Side-chain changes in a minibinder against a DUF2188 protein

The target is a DUF2188 domain-containing protein from Streptosporangiales.

Target sequence: MSFDRHLAEIAREFPHWTIWRSDAGRWWATRHHPISAAQREAGCAMTIDADDPEGLRDQLRDQERRAGEQHSWRAGPAPP

Starting minibinder sequence: SNPGLELLKFLLSQLEKKGIQKGLALVIRSAIEKYEAGPDTEETHENAKDFAERIVQVLKKELGDKYEDLINN

Predicted complex (target, then binder):
Amino acid sequence: MSFDRHLAEIAREFPHWTIWRSDAGRWWATRHHPISAAQREAGCAMTIDADDPEGLRDQLRDQERRAGEQHSWRAGPAPP
Amino acid sequence: SNPGLELLKFLLSQLEKKGIQKGLALVIRSAIEKYEAGPDTEETHENAKDFAERIVQVLKKELGDKYEDLINN
């Protein structure tokens, strides 16, 4: 199975993260940009991992929610 | 001094020496380049430290008993 399809799909969904696989076959994601102290207190992590791509997606959604609540890196509201 | 950055450099050198965890090595190298190019502040030192500590956790999970071999050889 080509790993590129799953990686490419998750990377498009989460463009602020690099998605990668380790030697053990685990699914990993690492943020492109450092997190602030406030984000760290809110439970943001620089790197996360999961057994499979759906588990990674779940963690990525949670991470994005936590980061959005801090407003430290998100763009403003959508254009009219 | 930036002890997190120095730990990342050490871990990267050991991974390259052993020829293992090539995906992780690329991620570490990218982070080192970013930290070296960026501001040299207390905040960025703390971020590097936190990232390095996470990378150690990743390596312990991936290597199990072989983690000590990586660090000591």
């Amino acid at each position: 199975m080509s790993f590129d399809r799953h990686l490419a799909e998750i990377a498009r969904e989460f463009p602020h993260w690099t998605i990668w696989r380790s030697d053990a076959g685990r699914w990993w994601a690492t943020r492109h940009h450092p997190i602030s102290a406030a984000q760290r207190e809110a439970g943001c992590a620089m790197t996360i991992d999961a057994d499979d791509p759906e588990g990674l997606r779940d963690q990525l959604r949670d991470q994005e929610r936590r980061a959005g609540e801090q407003h430290s890196w998100r763009a403003g509201p959508a254009p009219p | 001094s930036n002890p997190g950055l120095e730990l990342l450099k050490f871990l990267l050198s050991q991974l390259e020496k052993k020829g293992i965890q090539k995906g992780l090595a690329l991620v570490i190298r990218s982070a080192i380049e970013k930290y070296e190019a960026g501001p040299d502040t207390e905040e960025t030192h703390e971020n590097a430290k936190d990232f390095a500590e996470r990378i150690v956790q990743v390596l312990k999970k991936e290597l199990g008993d072989k983690y000590e071999d990586l660090i000591n050889n």

All the structures and binding outcomes here come from computation, not from measurement.

We begin with two changes to the binder's third helix, Arg54Lys and Glu62Ser, and predicted binding is greatly reduced. In the starting design, Arg54 lies against target Thr47, hydrogen bonds to its backbone and forms a salt bridge with target Asp49, while Glu62 hydrogen bonds to target Ser22 and the backbone of Ala24. The variant cannot be placed reliably on the target. Both new side chains may fall short of their partners, but we cannot separate their effects. The starting design remains our template, the best design so far, on which each variant is built.

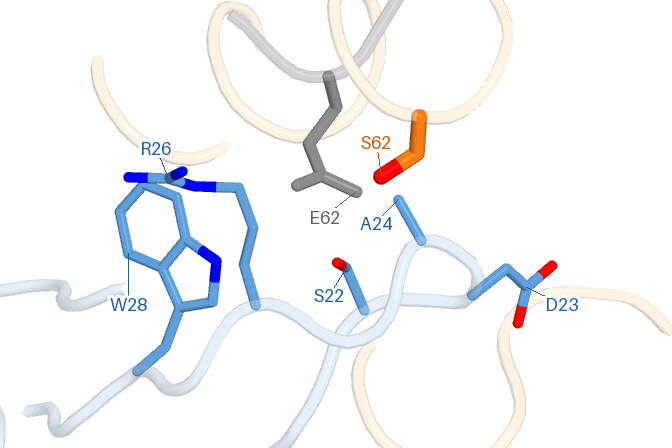
Glu62Ser near target Ser22, Ala24 and Trp28, with the old side chain in gray, the new one in orange and target residues in blue. Dashes in these pictures mark polar contacts in a single prediction; some don't hold up in repeat predictions, and the text doesn't count them.

Next comes Gly23Asn, in the second helix, which is expected to enhance affinity substantially. Glycine only grazes target Trp20 and Arg21, whereas asparagine hydrogen bonds to the Arg21 backbone. That new anchor apparently outweighs the loss of a hydrogen bond from binder Asn47 to the backbone of target Ile35. This variant becomes the template.

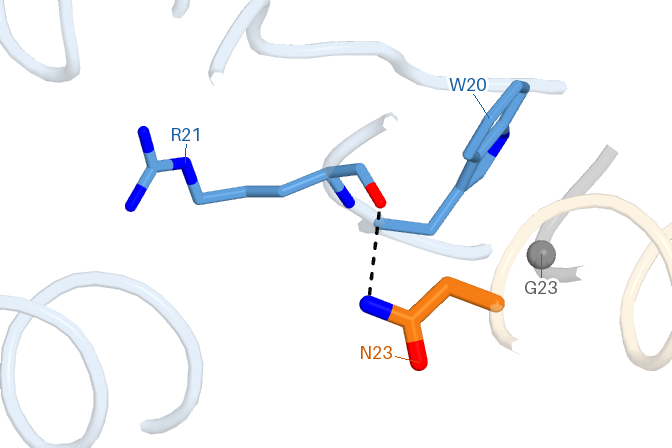
Gly23Asn beside target Trp20 and Arg21.

In the nearby binder loop, Gln21Tyr is computed to be strongly unfavorable. Glutamine rests against target Asp23 and hydrogen bonds with it, including to its backbone. With tyrosine, no dependable binding arrangement emerges, perhaps because a rigid ring cannot fit where the amide does.

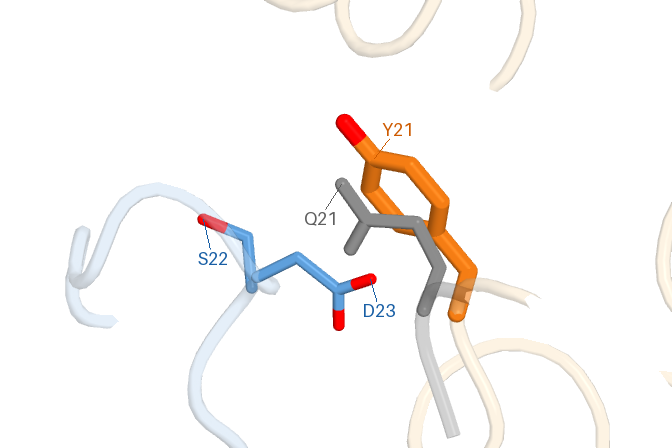
Gln21Tyr beside target Ser22 and Asp23.

With Gln21His, predicted binding is also sharply reduced. Histidine is smaller than tyrosine and can donate and accept hydrogen bonds, yet glutamine's hold on target Asp23 again gives way to an uncertain placement. Hydrogen bonding ability alone seems insufficient.

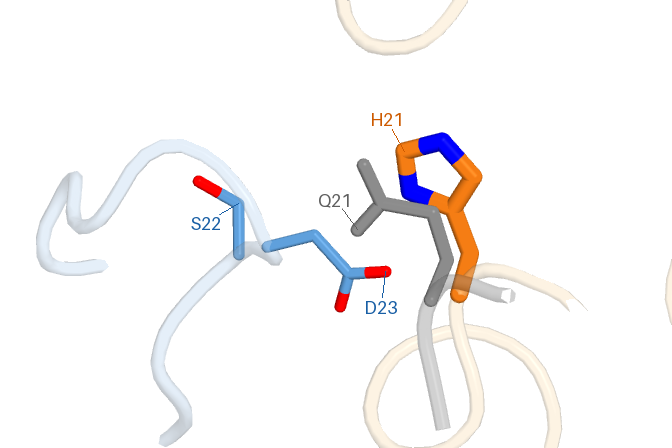
Gln21His with target Ser22 and Asp23.

Gln21Asn leaves predicted binding essentially unchanged. Asparagine reproduces glutamine's packing and hydrogen bonds at target Asp23 despite being one carbon shorter. Taken together, these variants suggest that the position suits an amide of either length better than a ring. The template keeps Gln21.

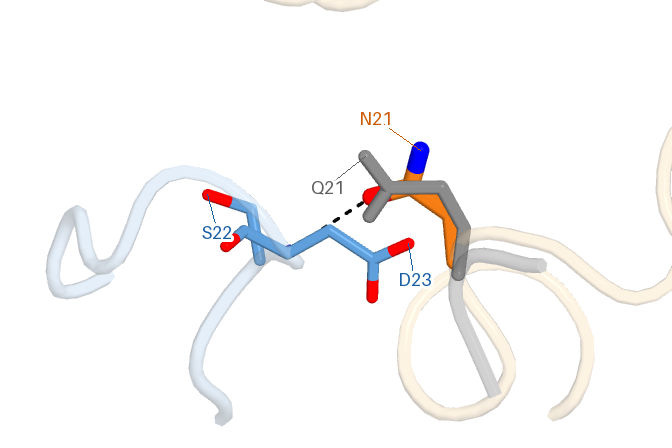
Gln21Asn next to target Ser22 and Asp23.

Back in the third helix, Val58Phe is expected to reduce affinity considerably. Valine sits against target Trp28, and phenylalanine touches both Trp28 and Ser22. So touching more residues need not help. The larger side chain may crowd a spot that valine already fills well.

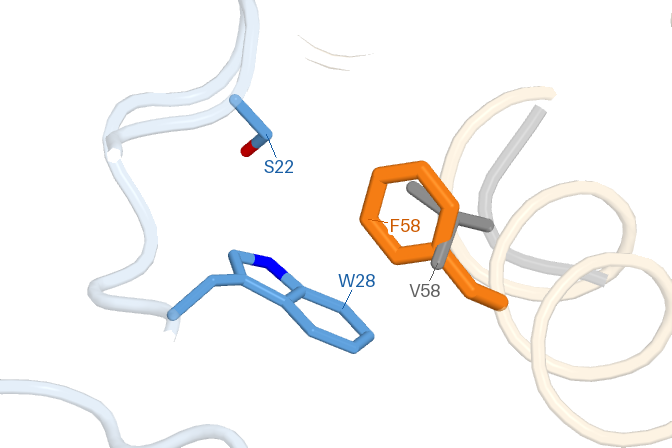
Val58Phe with target Ser22 and Trp28.

On the same helix, Asp50Glu is computed to be favorable. Asp50 pairs with target Arg40 in the starting design, but has no lasting target contact in the current template. Glutamate restores that salt bridge, probably because its extra carbon brings the negative charge within easier reach. We carry Glu50 forward.

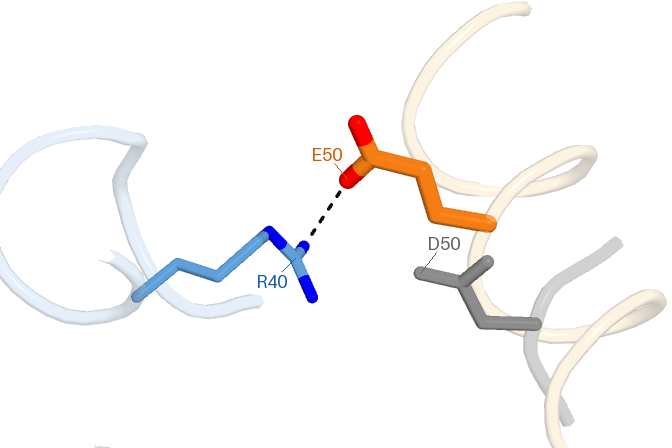
Asp50Glu and target Arg40.

The loop change Ile20Gln greatly reduces predicted binding. Isoleucine only brushes target Asp23, and glutamine makes no persistent contact, while binder Glu62 gains packing against target Ala24. These contacts do not explain so large a loss. One possibility is that a hydrophobic side chain here supports the binder's own loop.

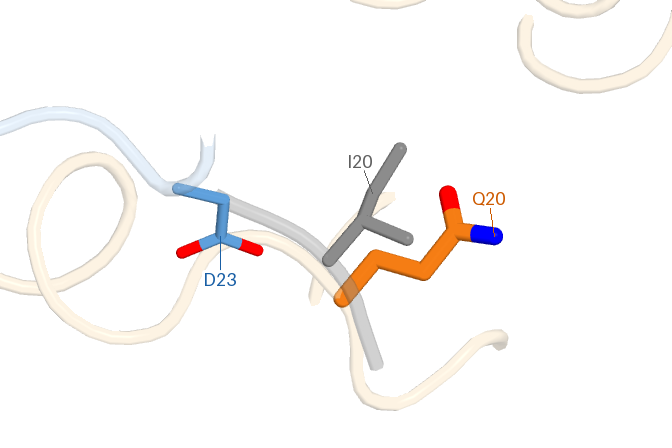
Ile20Gln near target Asp23.

Now we pair Lys34Gln, in the second helix, with Arg54Trp, in the third, and predicted binding is improved. Lysine's hydrogen bond to the backbone of target His32 is lost, leaving glutamine in faint contact with target His32, His33 and Pro34. Tryptophan gives up arginine's hydrogen bond to the target Thr47 backbone, but spreads across Ala45, Met46 and Thr47. Binder Val58 also gains contact with target Trp20 and Thr47, and binder Lys61 packs against target Asp49. Broader packing is a plausible explanation, though neither change is tested alone. Both enter the template.

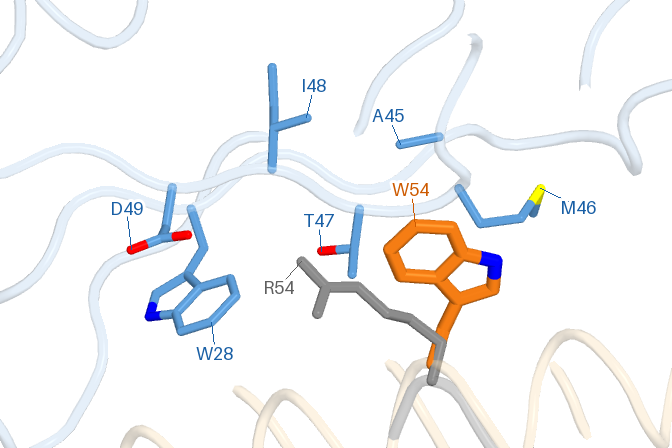
Arg54Trp among target Trp28, Ala45, Met46, Thr47 and Asp49.

Leu24Val, in the second helix, is computed to be highly unfavorable. Leucine lies against the ring of target Trp20, and with valine the binder finds no convincing position. Both residues are hydrophobic, so the likely difficulty is valine's shorter reach, or its weaker preference for helices.

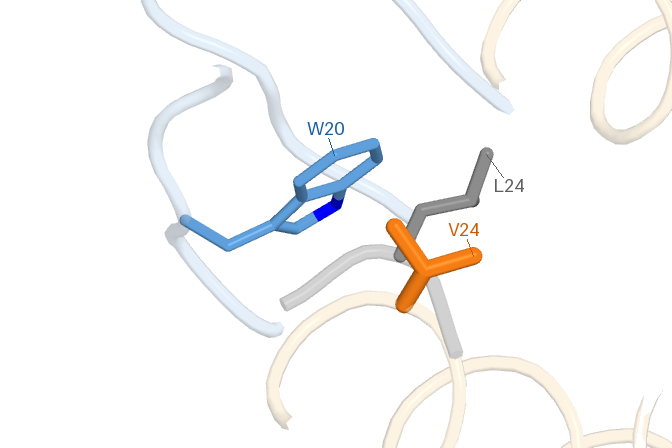
Leu24Val beside target Trp20.

With Trp54Glu, predicted binding stays about the same. Glutamate still lies against target Ala45 and Met46, and adds hydrogen bonds to the backbone of Met46 and Thr47. The packing recently gained by binder Val58 and Lys61 disappears, while Glu62 picks up packing against target Ala24. Polar bonds seem to compensate for the lost ring. Trp54 stays in the template.

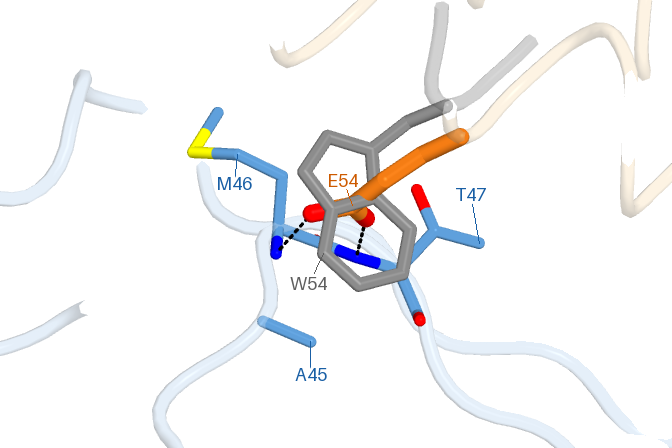
Trp54Glu alongside target Ala45, Met46 and Thr47.

At the same position, Trp54Phe is expected to reduce affinity. Of tryptophan's partners, phenylalanine retains only target Met46. Binder Val58 loses target Trp20 and Thr47, and Glu62 trades packing against target Trp28 for Ala24. Since glutamate holds level and phenylalanine does not, engaging this whole stretch of the target appears to matter more than being aromatic.

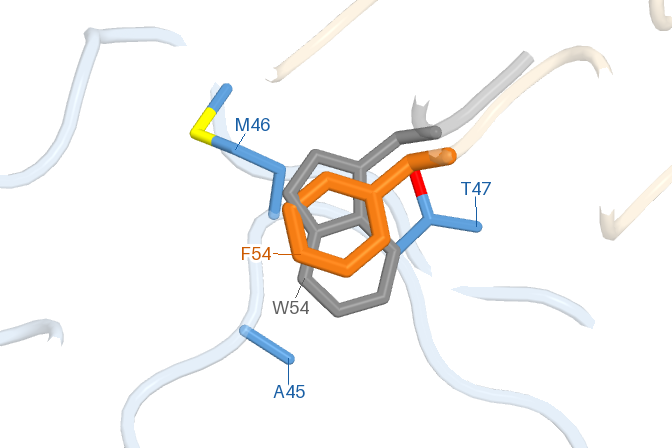
Trp54Phe alongside target Ala45, Met46 and Thr47.

Further along that helix, Glu62Gly is computed to be very unfavorable. Glutamate packs against target Ser22 and Trp28 and hydrogen bonds to both, as well as to the Ala24 backbone. The glycine variant yields no trustworthy complex. Removing the side chain presumably dismantles this network, and glycine may also loosen the helix.

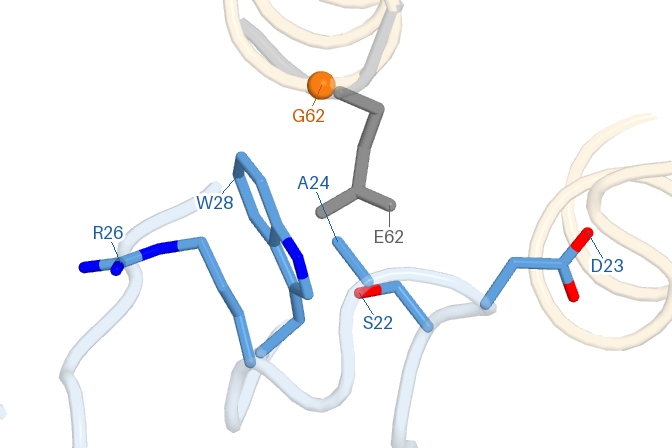
Glu62Gly, with the variant laid onto the earlier design's pose, near target Ser22, Ala24 and Trp28.

Lys22Glu reverses a charge in the second helix and is computed to be roughly neutral. Either residue only skims target Asp23, which probably explains why the sign of the charge matters so little. We keep Lys22.

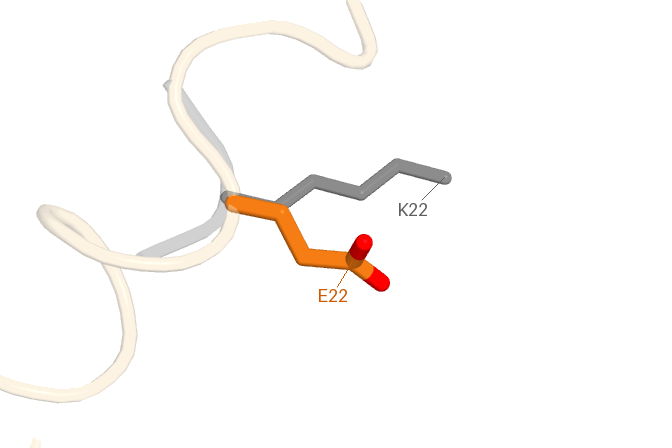
Lys22Glu, with no target residue close enough to be drawn.

Combining Ile20Val in the loop with Leu24Met in the second helix markedly reduces predicted binding. Locally, little differs: position 20 still grazes target Asp23, and methionine meets target Trp20 as leucine does. Farther away, binder Trp54 loses target Ala45 and Met46, and Val58 loses target Trp20, although binder Asn47 gains hydrogen bonds to target Arg40 and the Ile35 backbone. The binder may be sitting differently, but this pair alone cannot tell us which change is responsible.

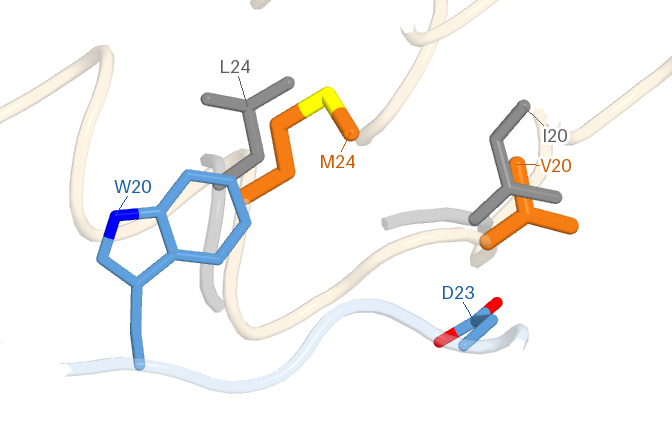
Leu24Met and Ile20Val with target Trp20 and Asp23.

Ile20Val by itself leaves predicted binding about unchanged, and the template retains isoleucine. Both side chains make only glancing contact with target Asp23. This points to Leu24Met as the main liability in the pair, and suggests that target Trp20 prefers leucine's particular shape. It also fits the idea that binder position 20 needs hydrophobic character, which valine has and glutamine lacks.

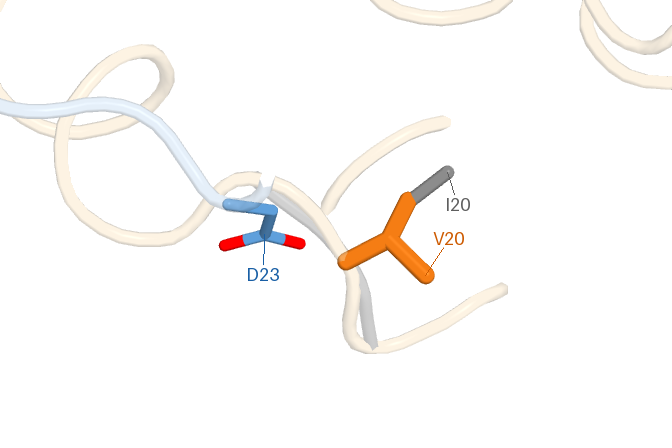
Ile20Val near target Asp23.

Gln34Ala, in the second helix, is expected to have little effect on affinity. Glutamine's marginal contacts with target His32, His33 and Pro34 fade at no evident cost. That hints that Trp54 drives the earlier paired gain, although a benefit from removing lysine remains possible. Gln34 stays.

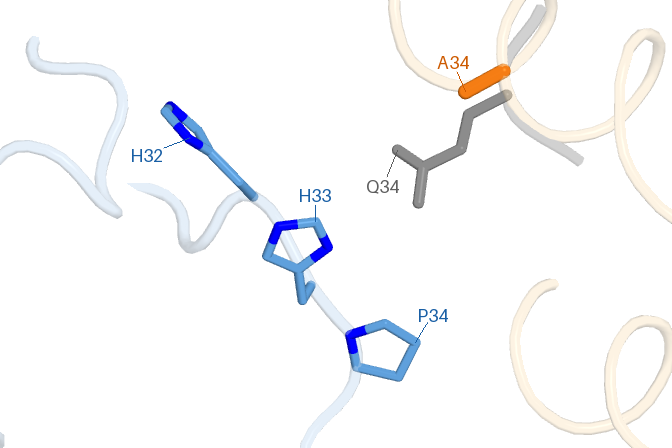
Gln34Ala near target His32, His33 and Pro34.

With Val58Met, in the third helix, predicted binding is much reduced. Methionine touches the same target residues as valine, Trp20, Trp28 and Thr47, but binder Glu62 loses its hydrogen bond to Trp28. As with phenylalanine, extra bulk may disturb a close fit.

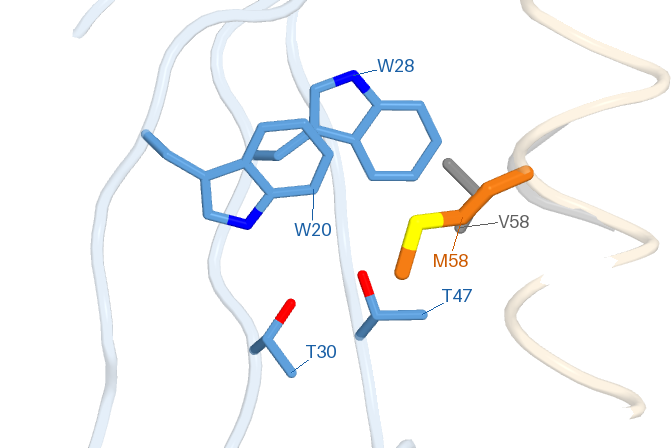
Val58Met among target Trp20, Trp28, Thr30 and Thr47.

On the same helix, Phe51Asn is expected to reduce affinity severely. Phenylalanine rests on target Thr30 and Met46, whereas asparagine keeps no stable contact, and binder Val58 loses target Trp20 and Thr47 as well. A small polar residue probably leaves this patch uncovered and weakens the packing next to it.

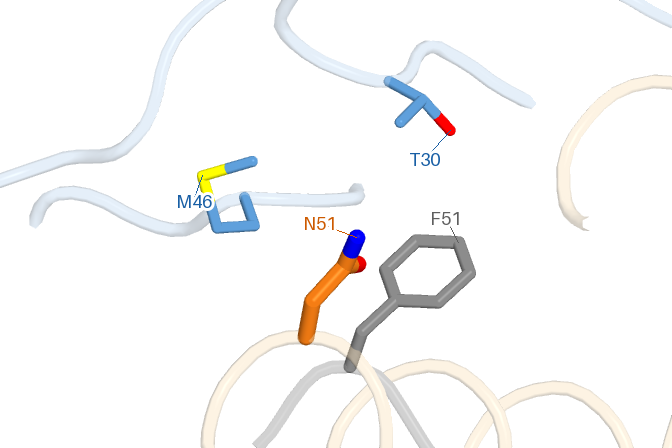
Phe51Asn beside target Thr30 and Met46.

The best design overall therefore carries Gly23Asn, Lys34Gln, Asp50Glu and Arg54Trp. Its predicted binding is greatly improved over the start, and its interface is modelled with confidence.

Final sequence: SNPGLELLKFLLSQLEKKGIQKNLALVIRSAIEQYEAGPDTEETHENAKEFAEWIVQVLKKELGDKYEDLINN

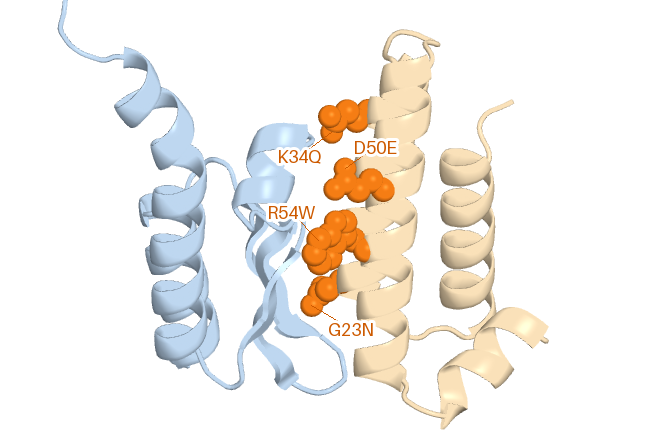
The whole final complex, with the target in pale blue, the binder in pale orange and the side chains that differ from the start as orange spheres.

So what does this target want from a binder? The predictions favor a closely fitted hydrophobic center. That means leucine at binder position 24 against target Trp20, phenylalanine at 51 over target Thr30 and Met46, and a compact valine at 58 among target Trp20, Trp28 and Thr47. At 54, they favor a side chain that engages the target from Ala45 through Thr47, whether through tryptophan's broad face or glutamate's mix of packing and hydrogen bonds.

Around that center, they favor polar groups with the reach to meet their partners: glutamine or asparagine at 21 for target Asp23, asparagine at 23 for the target Arg21 backbone, glutamate at 50 for target Arg40, and glutamate at 62 for target Ser22, Ala24 and Trp28. Binder Val27, Asn47 and Lys61 also sit in the modelled interface, but no variant tests them. Positions 22 and 34 appear tolerant, while 20 does best with isoleucine or valine despite hardly meeting the target.

The predictions argue against rings at 21, glutamine at 20, phenylalanine at 54, extra bulk at 58 and cutting back the side chains at 51 or 62. At 24 and 58 especially, they favor keeping the side chain's shape, since even swapping one hydrophobic residue for another carries a large predicted cost.